Designing a minibinder against a Calx-beta domain-containing protein

The target is a Calx-beta domain-containing protein from Bacteroidota, or possibly one domain of it: MRSLRSYLLIGLTLSLTIALFSCSKSKDNPGPGPGQPGNKTMKFTLTTTGLQAADDFSLTVTGSDIQATATTLFKVNGILQNNQKVITISKAQLMAGQVVIETLPLYTVSISAGGFSGTAGHSFTFKLEPVINGAAQTVVNKTITTTAYADTFTFN

The starting design is a minibinder of 64 residues: SRRESIRRIFEKYGYDEEAARIFLAADPSGLSLEDIDRALRPFRFATPEKQREPVRTLARVLRQ

The two are predicted to dock like this:
């Protein structure tokens, strides 16, 4: 009993000490932050509300590590997308629920979204929640009507 | 040829010749024709300006 509580207290204290005294212990650094040079892990949570079978909507996701050598870049809902530098998130996937894209270490990610409402007077919404190296970024919210929608979002 | 096949995908989705030239100048040899088709489909009804921006981004990100 004592050793489990002691281990937790020692672990917590050591973590706090490292954060306060040694910002330069490179082995334990979490990697570059958003907008900094270098590869980062990123997570994108995609949701839609009101998307219907008559609507048109999909996203294209691509990216690159800083050296531009990697060919396996993304997981979609926990499933690794082998040798696919470009992946598509379909209307069917978005209608089935949220879609979570996780990246391997990448320098840049581009998410392109396009579509339209298929029914006069109908609209649906799209939300994109980006997280870069654990830091939440500005959330994207869009309302899509019968007017054709197209947008591209780049994350470094 | 692969270049001709790529041009046909651009034509199929209504992209203009400028968009096709931008993409082909980047020479993204690592992509299958299926990947290119999927990447271009979302913008098939957008204006030429709105179509070219995703094409420029795709070409830049997939550089050779």
């Amino acid at each position: 009993m004592r050793s489990l509580r002691s281990y937790l207290l020692i672990g917590l204290t050591l973590s706090l000490t490292i954060a306060l005294f040694s910002c330069s212990k490179s082995k334990d650094n979490p990697g570059p932050g958003p907008g900094q040079p270098g590869n980062k892990t990123m997570k994108f949570t995609l949701t839609t509300t009101g998307l219907q079978a008559a609507d048109d909507f999909s996203l294209t996701v691509t990216g690159s590590d800083i050296q531009a050598t990697a060919t396996t870049l993304f997981k979609v809902n926990g499933i690794l997308q082998n040798n696919q530098k470009v992946i598509t998130i379909s209307k069917a996937q978005l209608m089935a629920g949220q879609v979570v894209i996780e990246t391997l270490p990448l320098y840049t990610v581009s998410i392109s979204a396009g579509g339209f409402s298929g029914t006069a007077g109908h609209s649906f919404t799209f939300k994109l929640e980006p997280v870069i190296n654990g830091a939440a970024q500005t959330v994207v919210n869009k309302t899509i009507t019968t007017t054709a929608y197209a947008d591209t979002f780049t994350f470094n | 040829s692969r270049r001709e096949s790529i041009r046909r995908i651009f034509e199929k989705y209504g992209y203009d010749e400028e968009a096709a030239r931008i993409f082909l100048a980047a020479d993204p040899s690592g992509l299958s024709l299926e990947d290119i088709d999927r990447a271009l489909r979302p913008f098939r009804f957008a204006t030429p300006e709105k179509q070219r921006e995703p094409v420029r981004t795709l070409a830049r990100v997939l550089r050779q």

The site consists mostly of beta strands rich in serine, threonine and glycine, including the target's T60, T62, S110, S112, G114 and T152. It also offers the acidic D56 and D151, the aromatic F116, and loops carrying K85, V86 and A68.

At the start, a binder loop sets F43 against the target's S112 and A150, pairs R44 with D56 in a salt bridge, and rests F45 on F116. On the binder's fourth helix, T57 meets the target's T152, while V61 lies against T62, G63, T108 and S110. The binder's L31 and D35 both touch the target's V86.

All structures and binding effects here are computed, not measured, and may be mistaken. Each mutant is made from the best design so far and compared with it, and every swap is in the binder.

1. D35E and P54L together have a strongly negative predicted effect. Beforehand, D35 in the third helix rests on the target's V86, and P54 in the fourth grazes the target's T152. The mutant cannot be placed reliably on the target, so its contacts are unknown, and this result alone cannot separate the swaps.

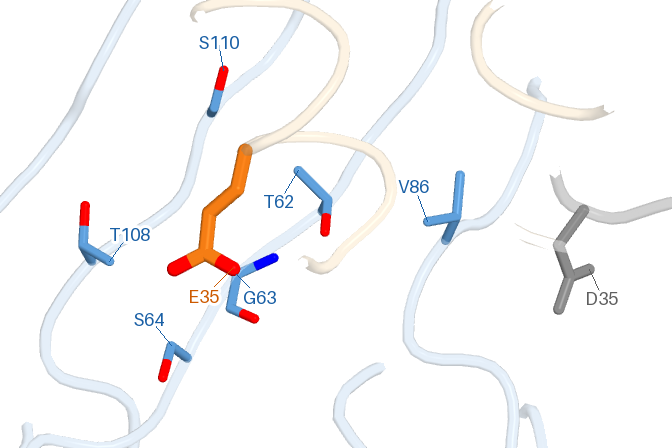
D35E is overlaid on the earlier design's pose, with the old side chain in gray, the new one in orange and target residues, including S64, V86 and T108, in blue. In every panel, a dashed line is a polar contact in that particular model; the text follows the consensus of the predictions, so the two can differ.

2. With K50D and R60N, the design is expected to be a much weaker binder. Both sit in the fourth helix, where K50 only brushes the target's A150 and R60 has no lasting partner. No dependable binding arrangement emerges. The pair removes positive charge and adds negative charge, which may suit a site containing aspartates poorly, but neither swap can be singled out.

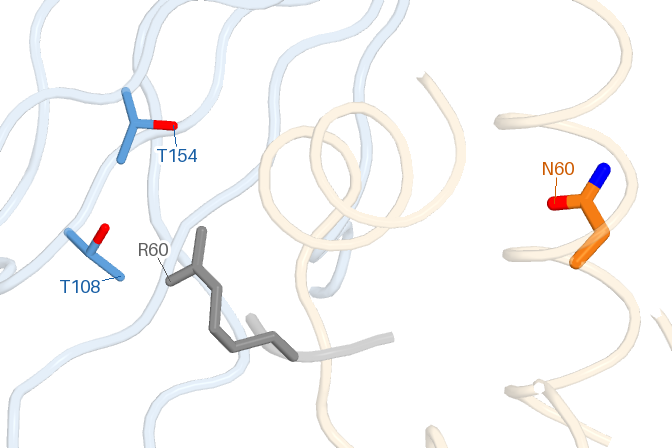
R60N is overlaid on the earlier pose, beside the target's T108 and T154.

3. Combining R41L with P54L has a large positive predicted effect, and both swaps are carried forward. Position 41, in the third helix, makes no consistent contact before or after, and L54 only skims the target's S112 and T152. Elsewhere, the binder's R38 gains the target's V86, P42 gains L59, and V61 trades contact with T62 for a hydrogen bond from its backbone to S64. The leucines' own contacts do not explain the gain; the pair may alter how the binder sits.

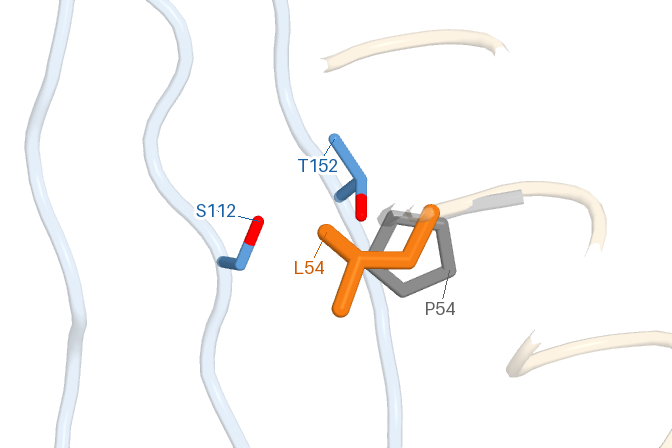
P54L is shown with the target's S112 and T152.

4. D35E on its own is expected to give a far weaker binder. D35 lies against the target's V86, whereas the mutant has no well-defined placement. Glutamate keeps the charge and adds a methylene group, so the extra length may be the difficulty. In hindsight, D35E probably accounts for the first mutant's result.

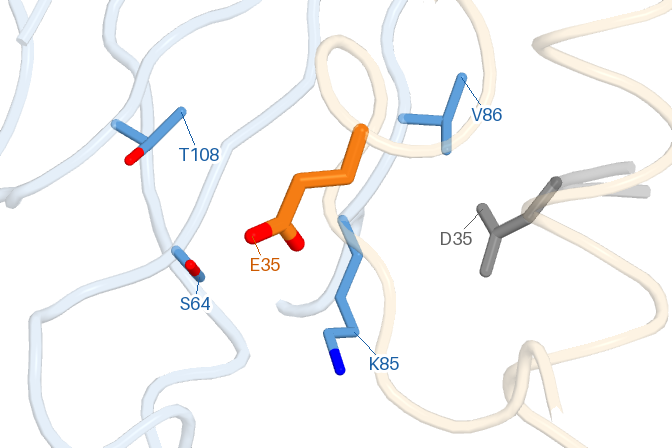
D35E is superimposed on the earlier pose, near the target's S64, K85, V86 and T108.

5. The predicted effect of Q64G is about neutral, and Q64 stays. This last residue of the binder makes only glancing contact with the target's A68, as either glutamine or glycine. Its side chain appears to contribute little.

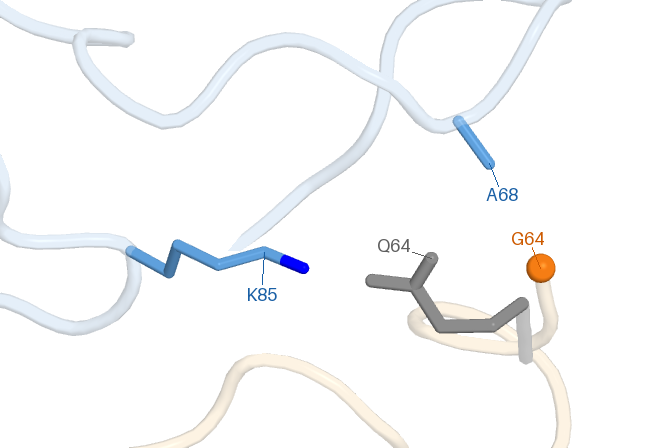
Q64G appears beside the target's A68 and K85.

6. F43Y leaves predicted binding essentially unchanged and is not kept. Either ring lies against the target's S112, A150 and D151. Tyrosine adds hydrogen bonds to the backbone of D151 and T152 and to the T152 side chain, while the binder's Q64 bonds backbone to backbone with the target's A68. Such bonds need not bring a net gain, perhaps because polar groups must give up water to form them.

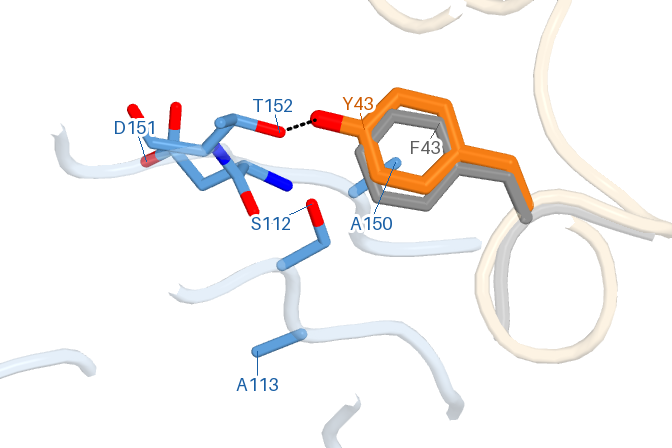
F43Y is drawn among the target's S112, A150, D151 and T152.

7. For L31S, the predicted effect is negative. The loop residue L31 leans on the target's K85, which the shorter serine scarcely reaches. The binder's D35 picks up K85, and its V61 takes over from L62 at the target's T62. These adjustments apparently do not replace leucine's nonpolar surface.

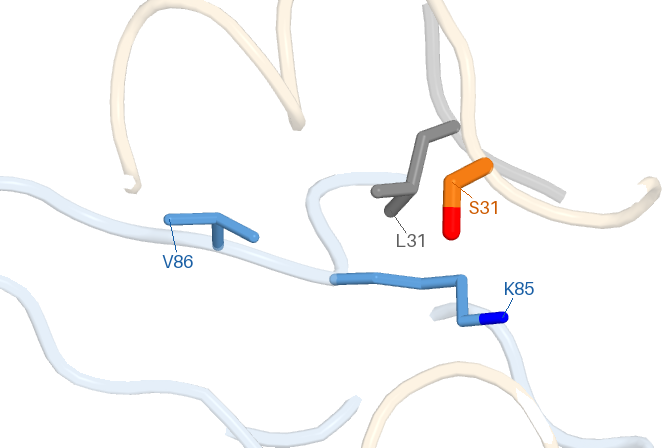
L31S is shown next to the target's K85 and V86.

8. The K50L mutant is expected to be a weaker binder. In the best design so far, K50 forms a salt bridge with the target's D151 and a hydrogen bond to the backbone of A150. Leucine keeps just a light touch on A150, so the likely cost is losing those interactions with little in return.

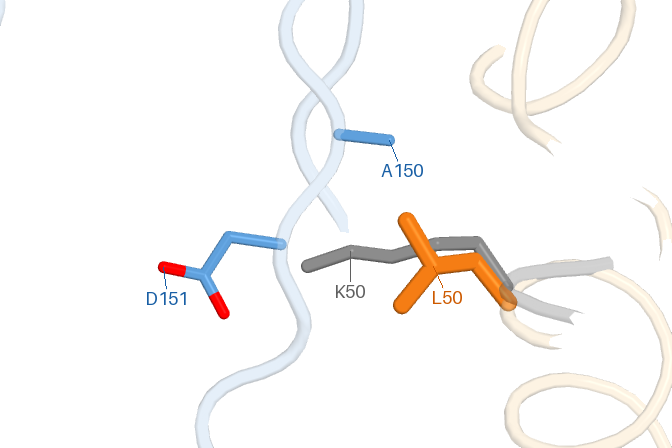
K50L is shown with the target's A150 and D151.

9. A46E has a large negative predicted effect. The small alanine, in the loop before the fourth helix, just reaches the target's A150; with glutamate, the binder's position becomes uncertain. Added bulk or repulsion from the target's neighbouring D151 could be responsible.

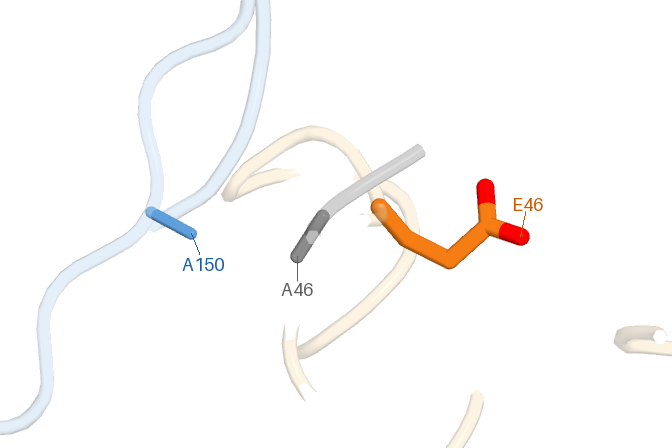
A46E is overlaid on the earlier pose, beside the target's A150.

10. R44G is expected to make a much weaker binder. It removes the salt bridge to the target's D56, and no trustworthy bound arrangement remains. Losing that charge pair is a plausible cause, and glycine may also loosen the loop.

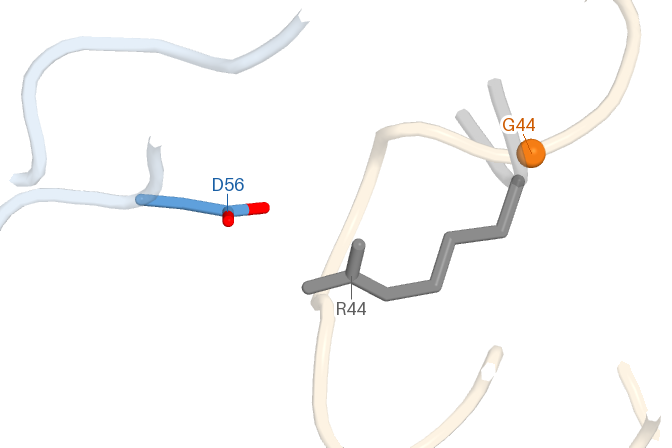
R44G is drawn with the target's D56.

11. The predicted effect of V61N is positive, making this the best design so far. Valine lies against the target's G63, T108 and S110, with its backbone bonded to S64. Asparagine sits against T62 and G63 and hydrogen-bonds to T62 and S110, suggesting that an amide suits this hydroxyl-rich patch. Elsewhere, the binder's A39 backbone bonds to the target's T60 and F43 gains A113, while the binder's L31 moves from K85 to V86 as D35 and R38 leave it.

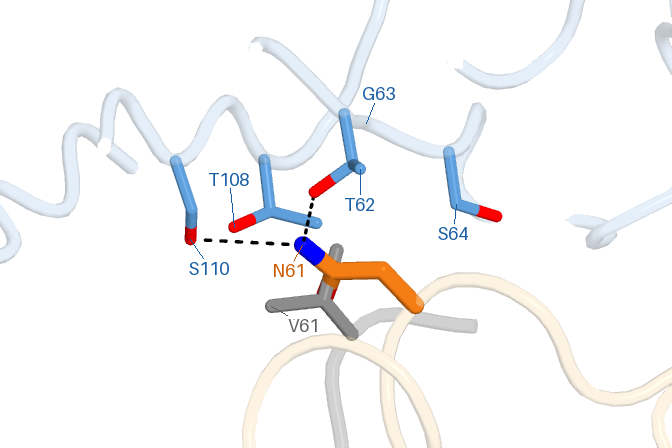
V61N appears among the target's T62, G63, S64, T108 and S110.

12. With F43V, the predicted effect is strongly negative. The phenylalanine spreads across the target's S112, A113, G114, A150 and D151, but valine reaches only A150. A broad ring can cover a surface of small residues, and a short, branched side chain seems unable to substitute.

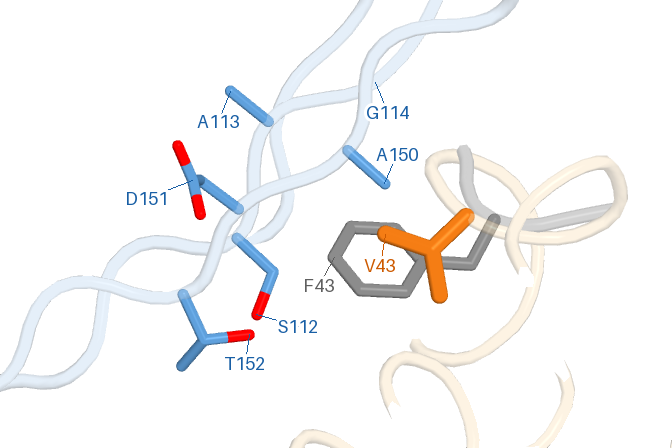
F43V is shown with the target's S112 to G114 and A150 to T152.

13. P42K is expected to yield a far weaker binder. Proline touches the target's S58 and L59; lysine keeps these, adds T60 and G114, and hydrogen-bonds to T60. However, the binder's A39 loses its bond to T60, and F43 loses the target's A113 and G114. Lysine may be displacing useful neighbours, or the loop may depend on proline's rigidity.

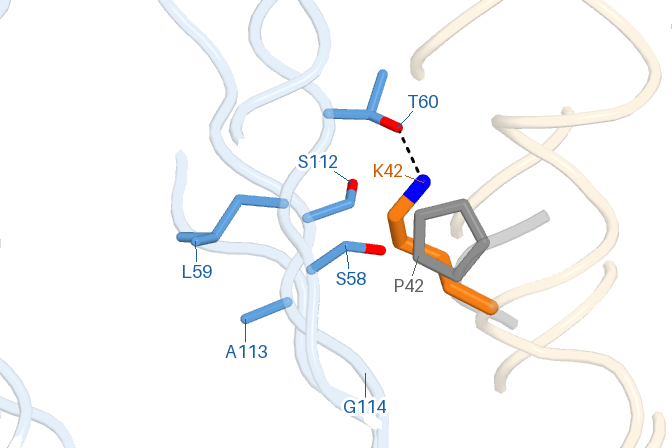
P42K is drawn near the target's S58, L59, T60 and G114.

14. Q64A has a roughly neutral predicted effect and is not adopted. Here glutamine hydrogen-bonds to the backbone of the target's A68, while alanine makes no persistent contact. As with glycine earlier, the terminal side chain looks dispensable.

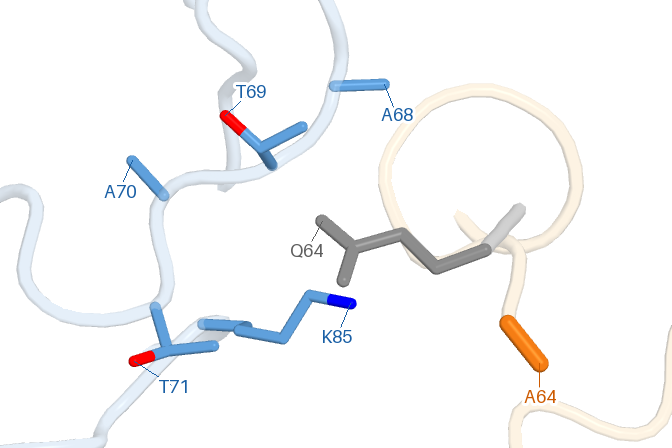
Q64A appears with the target's A68 to T71 and K85.

15. Together, K50L and T57A have a negative predicted effect. Position 50 exchanges its salt bridge to the target's D151 for contact with A150. Position 57 still grazes the target's T62 and S110 but no longer T152. New contacts from the binder's L54, L58 and N61 do not appear to compensate. The result resembles K50L alone, leaving the role of T57A unresolved.

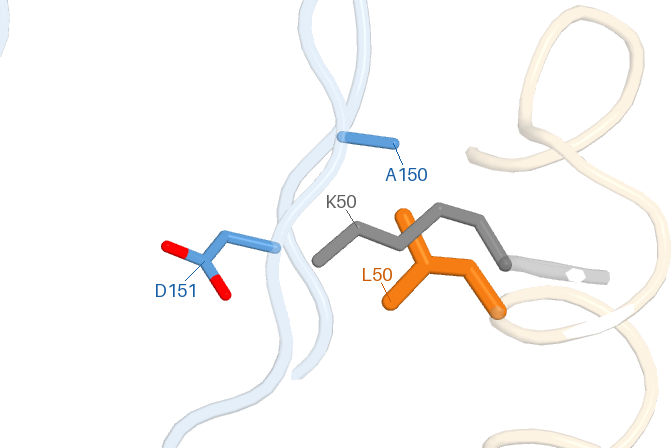
K50L is pictured beside the target's A150 and D151.

16. The K50F mutant is expected to be a stronger binder and becomes the best design so far. The salt bridge to the target's D151 disappears, but the ring lies across A150, D151 and T152. The binder's F43 leaves A150 and D151 and gains the target's T60, P42 shifts from L59 to G114, and L58 meets T62. The contrast with leucine suggests that the charge can go if its replacement covers enough of this strand.

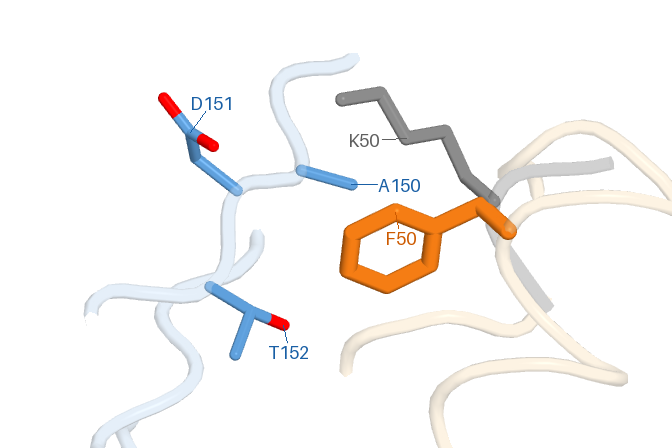
K50F is shown with the target's A150, D151 and T152.

17. For R44N, the predicted effect is large and negative. The salt bridge with the target's D56 is lost, and the mutant cannot be positioned with confidence. Asparagine is polar but short and uncharged, so this result and R44G both point to a need for reach and positive charge.

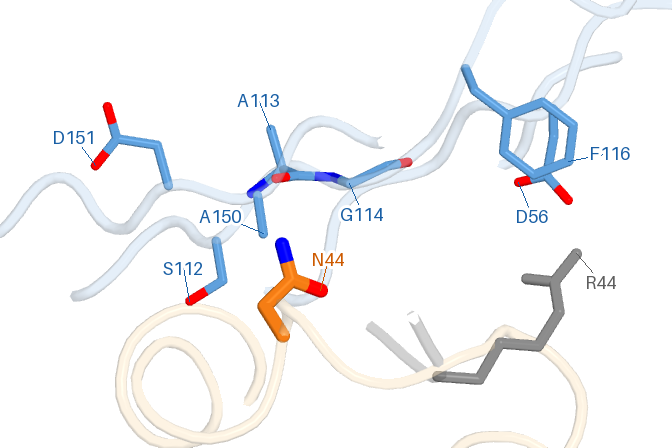
R44N is overlaid on the earlier pose, with target residues including D56, G114 and F116.

18. Pairing E18Q with F43Y is expected to give a much weaker binder. E18, in the second helix, has no regular contact with the target, while F43 now covers the target's T60, S112, A113 and G114. The mutant's placement is unresolved. Tyrosine was tolerated earlier, so its hydroxyl may fit the new surroundings poorly, or E18Q may disturb the binder itself; the pair cannot tell us which.

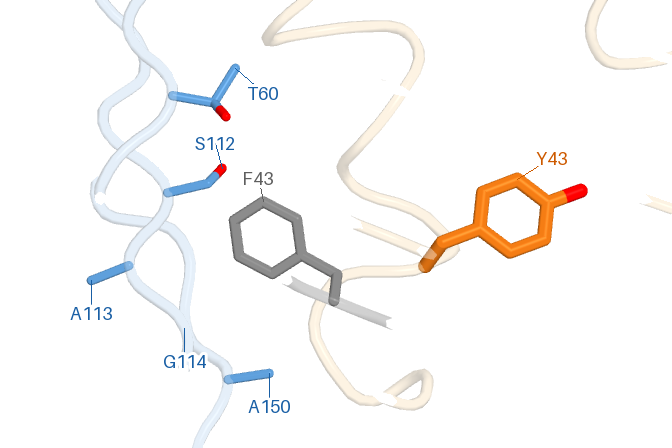
F43Y is superimposed on the earlier pose, near the target's T60, S112, A113 and G114.

19. F43Q with R44K has a strongly negative predicted effect. Glutamine gives up the ring's contacts and instead hydrogen-bonds to the backbone of the target's D151, while lysine preserves the salt bridge to D56. The binder's P42 also loses the target's G114, and F50 loses T152. Given F43V, the missing ring is the likelier cause, although R44K is never tested alone.

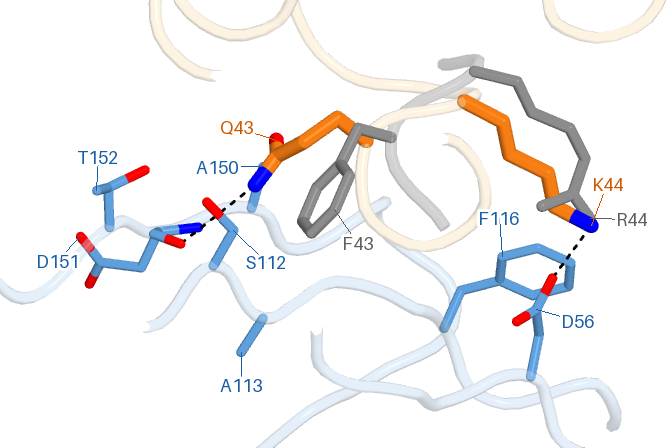
F43Q and R44K are drawn with target residues including D56, S112, F116 and D151.

The best design overall comes from mutant 16. It carries R41L, K50F, P54L and V61N, and is expected to be a much stronger binder than the starting design, with a confidently modelled interface.

Its sequence is: SRRESIRRIFEKYGYDEEAARIFLAADPSGLSLEDIDRALLPFRFATPEFQRELVRTLARNLRQ

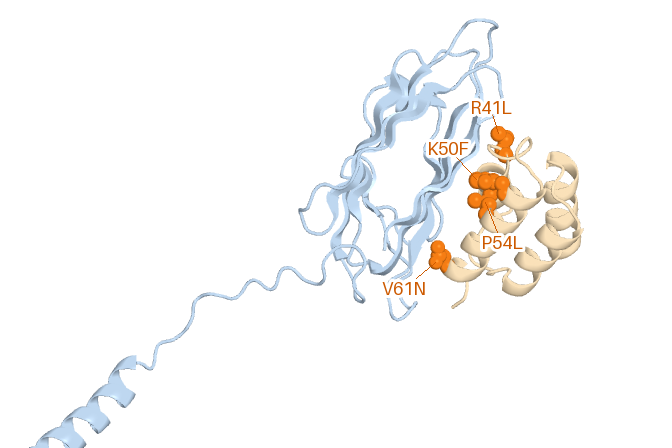
The whole final complex shows the target in pale blue and the binder in pale orange, with orange spheres for the side chains changed by R41L, K50F, P54L and V61N.

Against this target, the predictions favor an interface built around the binder's loop at positions 42 to 45. Proline at 42 lies against the target's G114, a phenylalanine ring at 43 covers T60 and S112 to G114, and a long, positive side chain at 44 pairs with D56. The binder's F45 rests on the target's F116, though no swap tests it.

In the fourth helix, they favor a broad aromatic side chain at 50, over the target's A150 to T152, and asparagine at 61, by the target's T62 and G63. The side-chain hydrogen bonds first seen for N61 are absent from the final model, where its backbone bonds to the target's K85, so the reason for that preference is uncertain. Leucine is preferred to serine at 31, where it joins the binder's L58 and L62 around the target's V86. Leucines at 41 and 54 are supported only as a pair.

The predictions argue against glutamate at 35 or 46, lysine at 42, removing the ring at 43, short neutral residues at 44 and leucine at 50, while position 64 tolerates smaller residues. Overall, they favor covering the target's small strand residues with rings and keeping the charge pair with its D56, and extra hydrogen bonds alone do not reliably improve predicted binding.